# Mutating a nanobody against a DUF2288 domain

The target is a DUF2288 domain-containing protein from Myxococcota.

Target sequence: MRETLLASMGPIEFSDIRAHLARGAVILVDPSLDLLEVGEAVARDDKARVGTWIEKGLIGKPTLEQIEAWSKIEGPAWTSLVVQPFVLIREGVTSNEPS

Starting nanobody, numbered sequentially along the chain: QVQLVESGGGSVQPGESLRLSCQASGRISDLYSIAWYRQAPGKQRELVARIRSDGSTEYGDSAWGRFTISRDNTRNTVYLQMTSLNVEDTAVYYCNGLLLGSGAVLDWDFYWGRGTQVTVSS

Predicted structure:
């Protein structure tokens, strides 16, 4: 499970996000969360952890205002991870360099 | 669709107690969580208390030690018992419900009541 999720993780451009938005599959994940950890919890149907993140607004559905802003950004500005049928999106691209 | 209706608000003096009620149109036990939030004039909405379907609770910093949330599934109601009220507790109190999808946790809905006013003044 973890290896399959990790293999799906990577940078994504708006044109690819747009396709997932059209089918209602996009979930926005707050930058403070570890995207792989979230993907694992979703894949395990961990209602306690996922429910808590939803309650705190750390997982949500993108608003129309956010989508409009995203449509103006070129290049891979997000990180995606697939947990079928959903695509989890976090703003920013994972860096190999220490911050 | 779930409708949430708050009641029990009113005016009280500092040090007094008040009990708020939130009644749901559907089965309240079907919601993942029910929470009370409050918003005072000029402030952001803040969590007061939450009770989850497994019975676990969470309290906001402003409610610590003074407020108790409880659920009565037979009356389909969640209560907020507030004690030792002070002027800073004056706000509109909102009931909030979270429904998680039965087969996928990422298919959720939030429901909000219209709010009930609590005023604490001497």
């Amino acid at each position: 499970m973890r290896e399959t999720l990790l293999a799906s993780m990577g940078p994504i451009e708006f044109s690819d996000i747009r396709a997932h938005l059209a089918r209602g599959a996009v979930i926005l994940v707050d930058p403070s969360l570890d995207l792989l950890e979230v993907g694992e919890a979703v894949a395990r149907d961990d209602k306690a952890r996922v429910g808590t993140w939803i309650e705190k607004g750390l997982i949500g559905k993108p608003t129309l205002e956010q989508i409009e802003a995203w449509s103006k950004i070129e290049g891979p500005a997000w990180t995606s991870l697939v947990v079928q049928p959903f695509v989890l999106i976090r703003e920013g691209v994972t860096s190999n360099e220490p911050s | 669709q779930v409708q949430l209706v708050e009641s029990g608000g009113g005016s009280v003096q500092p040090g007094e107690s008040l009990r708020l009620s939130c009644q749901a149109s559907g089965r309240i036990s079907d919601l993942y969580s029910i929470a009370w939030y409050r918003q005072a004039p000029g402030k952001q909405r803040e969590l007061v208390a939450r009770i989850r379907s497994d019975g676990s609770t969470e309290y906001g910093d402003s409610a610590w030690g003074r407020f108790t949330i409880s659920r009565d599934n037979t009356r389909n109601t969640v209560y907020l018992q507030m004690t030792s009220l002070n002027v800073e507790d004056t706000a509109v109190y909102y009931c909030n419900g979270l429904l998680l999808g039965s087969g996928a946790v990422l298919d959720w809905d939030f429901y909000w009541g219209r709010g009930t006013q609590v005023t604490v003044s001497s």

Every structure and effect described here comes from computational prediction, with no binding measured in the laboratory.

## Round 1: Ser33Asp

We begin in the nanobody's CDR1 with Ser33Asp, which is strongly disfavored by the calculation. Ser33 donates a hydrogen bond to Glu55, on a helix of the target, and with aspartate there the complex can no longer be modelled reliably. The likely reason is that we have replaced a donor with a negative charge, right beside another negative charge. The starting design remains our parent, the one we mutate and compare against.

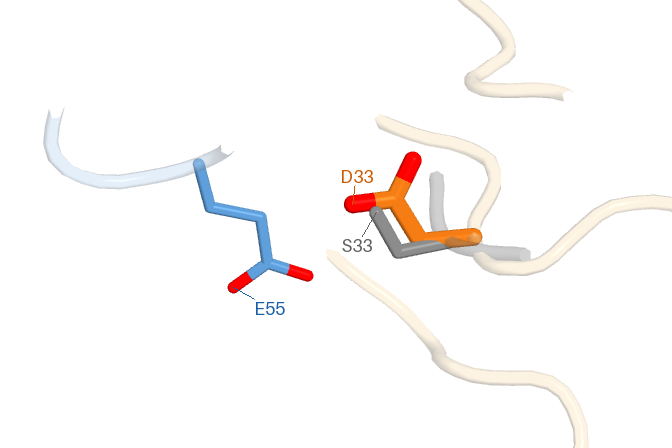
Ser33Asp beside target Glu55, with the old side chain in gray, the new one in orange and the target in blue. Each close-up shows one of several predicted models, with close polar atoms joined by dashes; some don't hold up in repeat predictions, and the text doesn't count them.

## Round 2: Leu98His

Moving to CDR3, we try Leu98His, and the predicted effect is sharply negative. Leucine rests against Ile54 and Glu55 of the target, whereas the histidine variant has no dependable placement. A flat, polar ring is presumably a poor substitute for leucine's hydrocarbon next to an isoleucine. We keep Leu98.

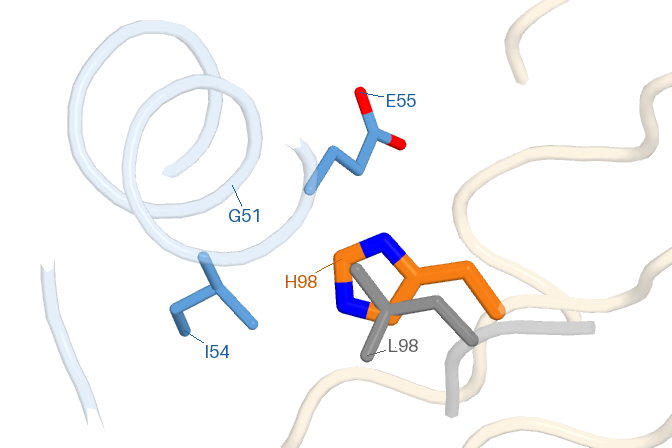
Leu98His with target Gly51, Ile54 and Glu55.

## Round 3: Arg52Tyr/Phe110Leu

The pair Arg52Tyr/Phe110Leu is predicted to be very harmful. In the parent, Arg52 of CDR2 forms a salt bridge with target Glu55, and Phe110 of CDR3 lies against target Ile54. The mutant yields no trustworthy complex. Losing the charge or shrinking the hydrophobic side chain could each be responsible, and we take neither forward.

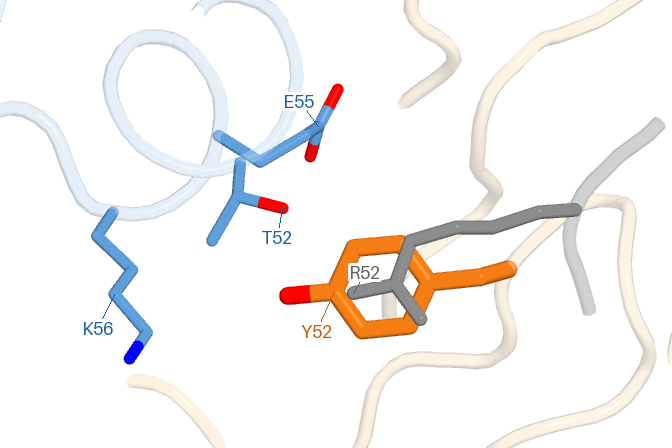
Arg52Tyr near target Thr52, Glu55 and Lys56.

## Round 4: Trp108Asn

The calculation strongly disfavors Trp108Asn. This CDR3 tryptophan spreads across the target's Ile27, Ile54, Ile59, Gly60 and Lys61, bridging a strand, a helix and a loop. With asparagine, the prediction cannot settle on a bound arrangement. A small polar amide probably leaves too much of this largely nonpolar surface uncovered, so the parent stands.

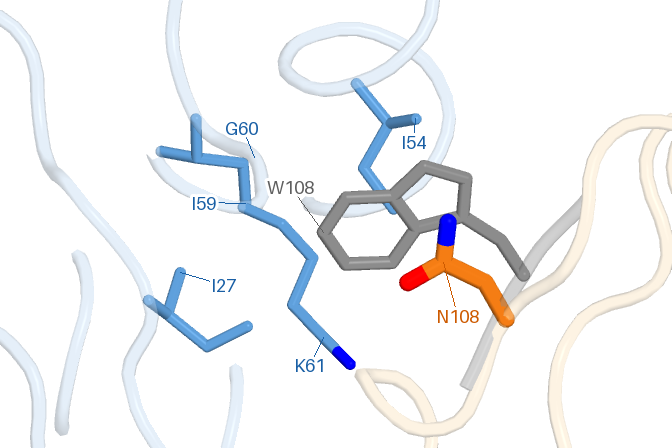
Trp108Asn with target Ile27, Ile54, Ile59, Gly60 and Lys61.

## Round 5: Leu106Met

Leu106Met, also in CDR3, is predicted to be harmless, with no clear gain. Methionine meets the same target residues as leucine: Ile27, Val42 and Phe86. The two side chains are hydrophobic and similar in volume, which plausibly makes them interchangeable here. We stay with leucine.

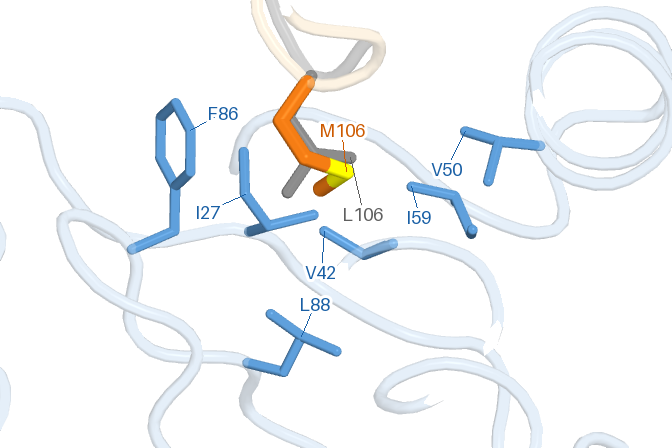
Leu106Met among target Ile27, Val42, Val50, Ile59, Phe86 and Leu88.

## Round 6: Trp108Phe

Next comes Trp108Phe, and it is favored by the calculation. Phenylalanine gives up tryptophan's contacts with target Ile27 and Ile59 but stays against Ile54, Gly60 and Lys61. Backbone hydrogen bonds also appear, between nanobody residue 108 and target Lys61, and between nanobody Val105 and target Asp45.

Compare this with asparagine at the same position. Our inference is that the site needs a hydrophobic ring, and that the smaller ring lets the loop sit where it can make those bonds. This design becomes the parent.

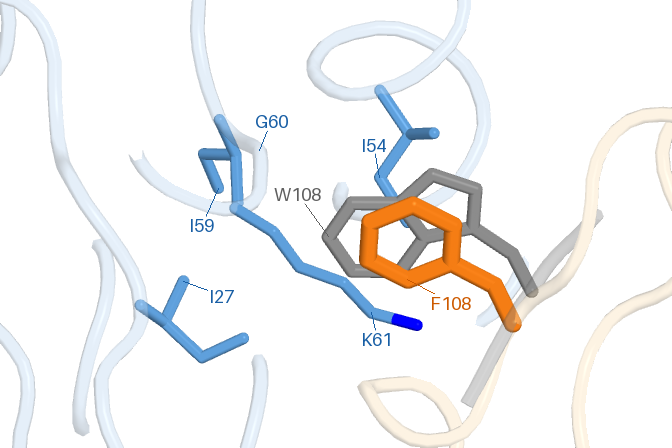
Trp108Phe with target Ile27, Ile54, Ile59, Gly60 and Lys61.

## Round 7: Tyr32His/Gly103Ala

For Tyr32His/Gly103Ala, the predicted effect is positive. In CDR1, Tyr32 leans on target Gly51 and Glu55; histidine keeps the Gly51 contact and forms a hydrogen bond with Glu55. In CDR3, Gly103 only grazes target Asp45, and alanine makes no lasting contact. Nearby, the nanobody's Leu100 picks up contact with target Gly51.

The new hydrogen bond is an appealing explanation, but alanine could also help by restricting the loop, and we cannot separate the two. Both enter the parent.

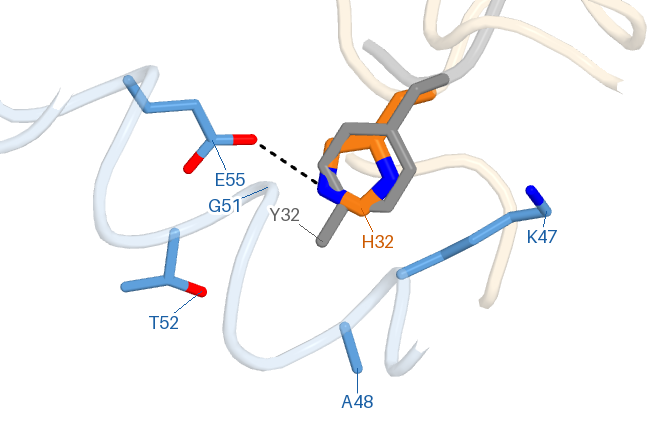
Tyr32His near target Lys47, Ala48, Gly51, Thr52 and Glu55.

## Round 8: Arg50His/Arg52Tyr/Asp109Gln

The triple mutation Arg50His/Arg52Tyr/Asp109Gln is disfavored. Both CDR2 arginines form salt bridges with target Glu55. Afterwards, His50 offers it a hydrogen bond, Tyr52 merely rests against it, and the bond from nanobody His32 is gone. In CDR3, Gln109 loses aspartate's faint contact with target Lys61.

There are compensations: nanobody Ser102 gains a backbone hydrogen bond to target Lys47, and nanobody Glu58 no longer sits close to the like charge of Glu55. The lost salt bridges probably outweigh these, although no single mutation is isolated. The parent is unchanged.

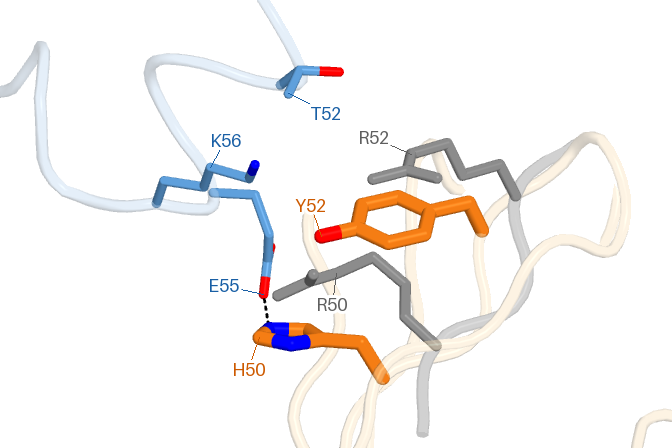
Arg50His and Arg52Tyr with target Thr52, Glu55 and Lys56.

## Round 9: Ser102Pro

Ser102Pro comes out neutral in the calculation. This CDR3 serine only brushes target Asp45 and Lys47, and proline brushes Lys47 alone. The side chain seems to contribute little, and the loop apparently tolerates a ring here. With nothing gained, we retain serine.

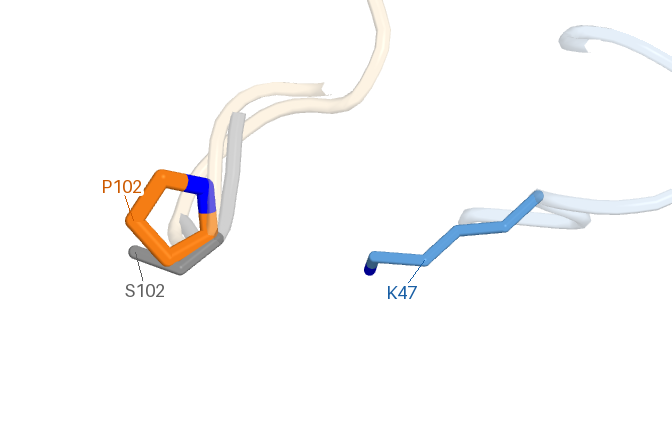
Ser102Pro beside target Lys47.

## Round 10: Gly101Ser

One residue earlier, Gly101Ser is predicted to be harmful. Gly101 makes a backbone hydrogen bond with target Lys47, which serine reduces to a marginal contact. Neighboring Leu100 also comes away from target Gly51. Glycine can adopt backbone angles that are costly for other residues, so a side chain here may distort the loop. Glycine stays.

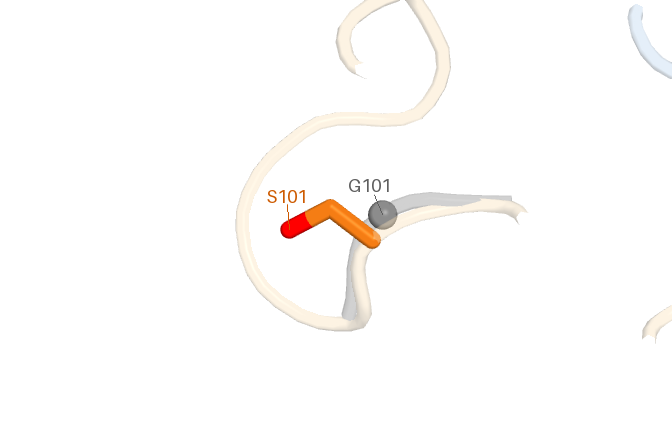
Gly101Ser, with no target residue near enough to be drawn.

## Round 11: His32Glu

Back in CDR1, His32Glu has a negative predicted effect. Histidine's contact with target Gly51 and its hydrogen bond to Glu55 give way to a carboxylate close to that same glutamate. Nanobody Glu58 is no longer near Glu55, but this does not rescue the design. As at position 33, charge repulsion is the natural reading, and we keep histidine.

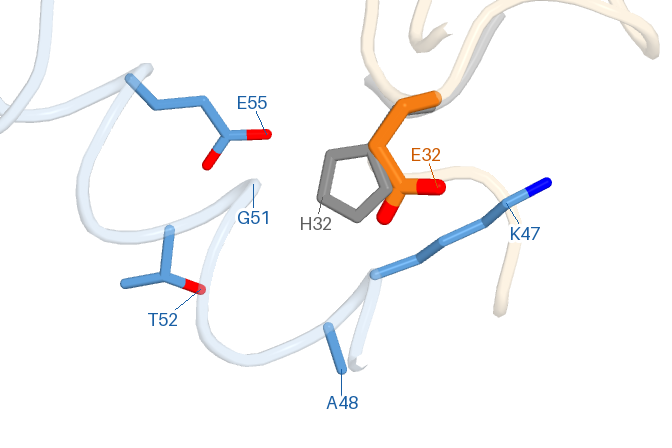
His32Glu near target Lys47, Ala48, Gly51, Thr52 and Glu55.

## Round 12: Gly101Ser/Ser102Pro

Combined as Gly101Ser/Ser102Pro, these two CDR3 mutations are disfavored by the calculation. Again residue 101 loses its backbone hydrogen bond to target Lys47, and Leu100 loses target Gly51. Pro102, like serine, only skims target Asp45 and Lys47. Since we have seen each mutation alone, we can reasonably attribute the cost to Gly101Ser. The parent stands.

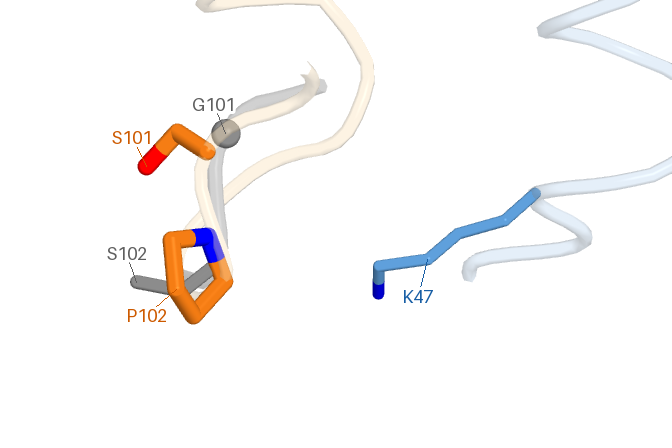
Gly101Ser and Ser102Pro beside target Lys47.

## Round 13: Leu106Phe

Leu106Phe is predicted to do substantial harm. The ring still reaches target Ile27 and Phe86, but it trades Val42 for Ile59. Next door, nanobody Val105 loses both its backbone hydrogen bond to target Asp45 and its contact with Lys47. Given that methionine is tolerated, hydrophobicity alone seems insufficient: a bulky, rigid ring probably displaces this stretch of CDR3. We keep leucine.

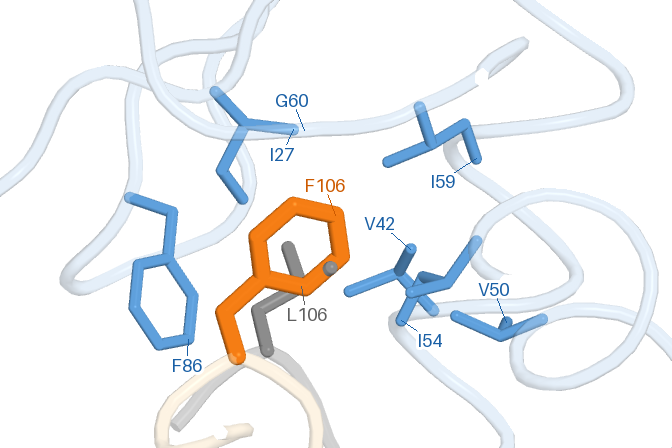
Leu106Phe among target Ile27, Val42, Val50, Ile54, Ile59, Gly60 and Phe86.

## Round 14: Gly101Tyr/Asp107Trp/Phe110Tyr

With Gly101Tyr/Asp107Trp/Phe110Tyr, all in CDR3, the predicted effect is severely negative. In the parent, Gly101 bonds to target Lys47, Asp107 lightly touches target Phe86, and Phe110 covers target Ile54. The mutant has no reliable bound structure for us to inspect. Replacing the glycine is a suspect, given the serine result, but the added bulk at 107 or the hydroxyl at 110 may also matter. None is kept.

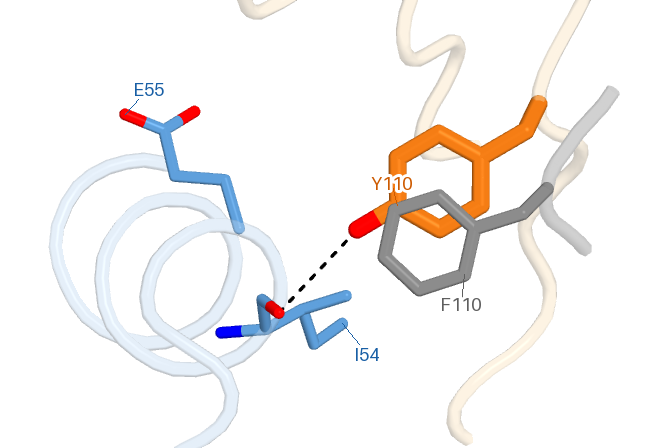
Phe110Tyr beside target Ile54 and Glu55.

## Round 15: Leu100Ile/Ala104Asn/Val105Pro

The CDR3 combination Leu100Ile/Ala104Asn/Val105Pro is predicted to be helpful. Ile100 holds on to target Lys47 but lets go of Gly51, while Asn104 lies against target Phe86, as alanine does. Val105 touches target Lys47 and Val50 and has a backbone hydrogen bond to Asp45. Proline lacks that bond and instead nestles against Val42, Asp45 and Val50. Nanobody Ser102 gains a backbone hydrogen bond to target Lys47.

Proline may stiffen the loop in a shape that suits this surface, but the gain belongs to the set as a whole. All three go into the parent.

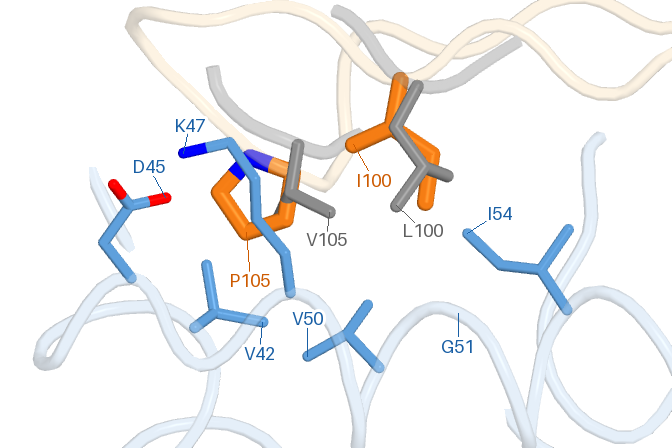
Leu100Ile and Val105Pro with target Val42, Asp45, Lys47, Val50, Gly51 and Ile54.

## Round 16: Ser33Tyr/Arg52Asn

Ser33Tyr/Arg52Asn is heavily disfavored. Both nanobody positions face target Glu55. Tyr33 still touches it but lacks serine's hydrogen bond, and Asn52, short and uncharged, replaces the salt bridge with no persistent contact. Stripping these polar partners from the glutamate is the probable cause, though we cannot apportion the loss. We keep the parent.

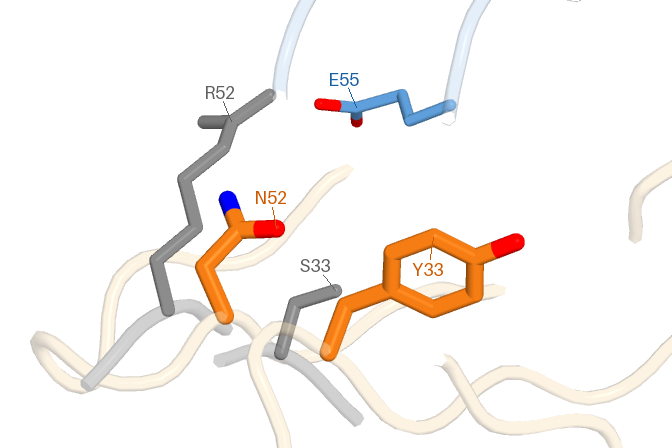
Ser33Tyr and Arg52Asn beside target Glu55.

## Round 17: His32Ser/Pro105Ile/Leu106Met

His32Ser/Pro105Ile/Leu106Met has a large negative predicted effect. Ser32 loses histidine's contact with target Gly51. Ile105 touches target Lys47 and Val50, giving up Val42 and Asp45, while Met106 preserves leucine's contacts. Elsewhere, the nanobody's Ser33 loses its hydrogen bond to target Glu55, and Ile100 and Ser102 both disengage from target Lys47. Phe108 gains contact with target Ile59.

Methionine is harmless on its own in an earlier parent, so suspicion falls on positions 32 and 105, without distinguishing them. These mutations are dropped.

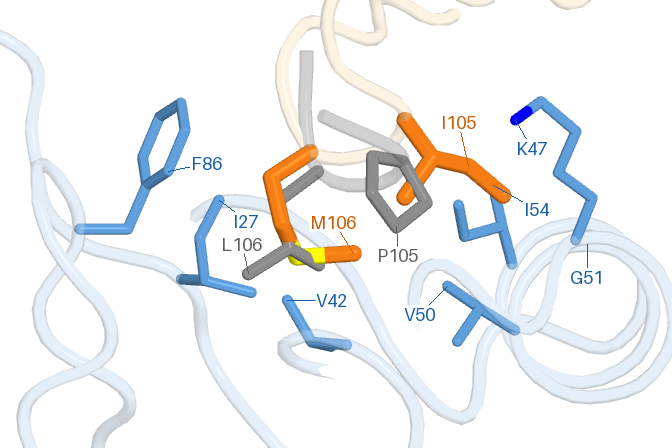
Pro105Ile and Leu106Met with target Ile27, Val42, Lys47, Val50, Gly51, Ile54 and Phe86.

## Tyr32His/Leu100Ile/Gly103Ala/Ala104Asn/Val105Pro/Trp108Phe

The best design overall is the one from round 15. The calculation favors it strongly over the starting nanobody and models its interface with confidence. In that structure, nanobody Asp109 forms a salt bridge with target Lys61. His32 touches target Gly51 without the earlier hydrogen bond to Glu55, so that bond may not be essential.

Final sequence: QVQLVESGGGSVQPGESLRLSCQASGRISDLHSIAWYRQAPGKQRELVARIRSDGSTEYGDSAWGRFTISRDNTRNTVYLQMTSLNVEDTAVYYCNGLLIGSANPLDFDFYWGRGTQVTVSS

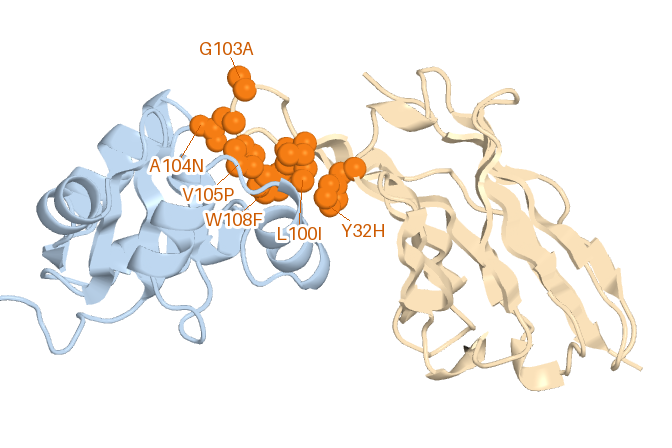
The final complex, with the target in pale blue, the nanobody in pale orange and the mutated side chains as orange spheres.

## What this target wants from a binder

First, the predictions favor positive charges and hydrogen-bond donors around target Glu55, supplied by the nanobody's Arg50, Arg52 and Ser33, with His32 alongside. Acidic residues at 32 or 33 are disfavored, as is every combination that removes Arg52.

Second, they favor well-fitted hydrophobic side chains in CDR3. Leu98, Phe108 and Phe110 cover target Ile54, while leucine or methionine at 106 fits against target Ile27, Val42 and Phe86. Bigger is not necessarily better: phenylalanine is preferred to tryptophan at 108 and is strongly disfavored at 106. The polar replacements, histidine at 98 and asparagine at 108, are also ones to avoid.

Finally, the predictions favor a CDR3 shape that brings its backbone close to target Lys47 and Lys61. That means keeping Gly101 and, as a group, Ile100, Asn104 and Pro105, with the proline seated against target Val42, Asp45 and Val50.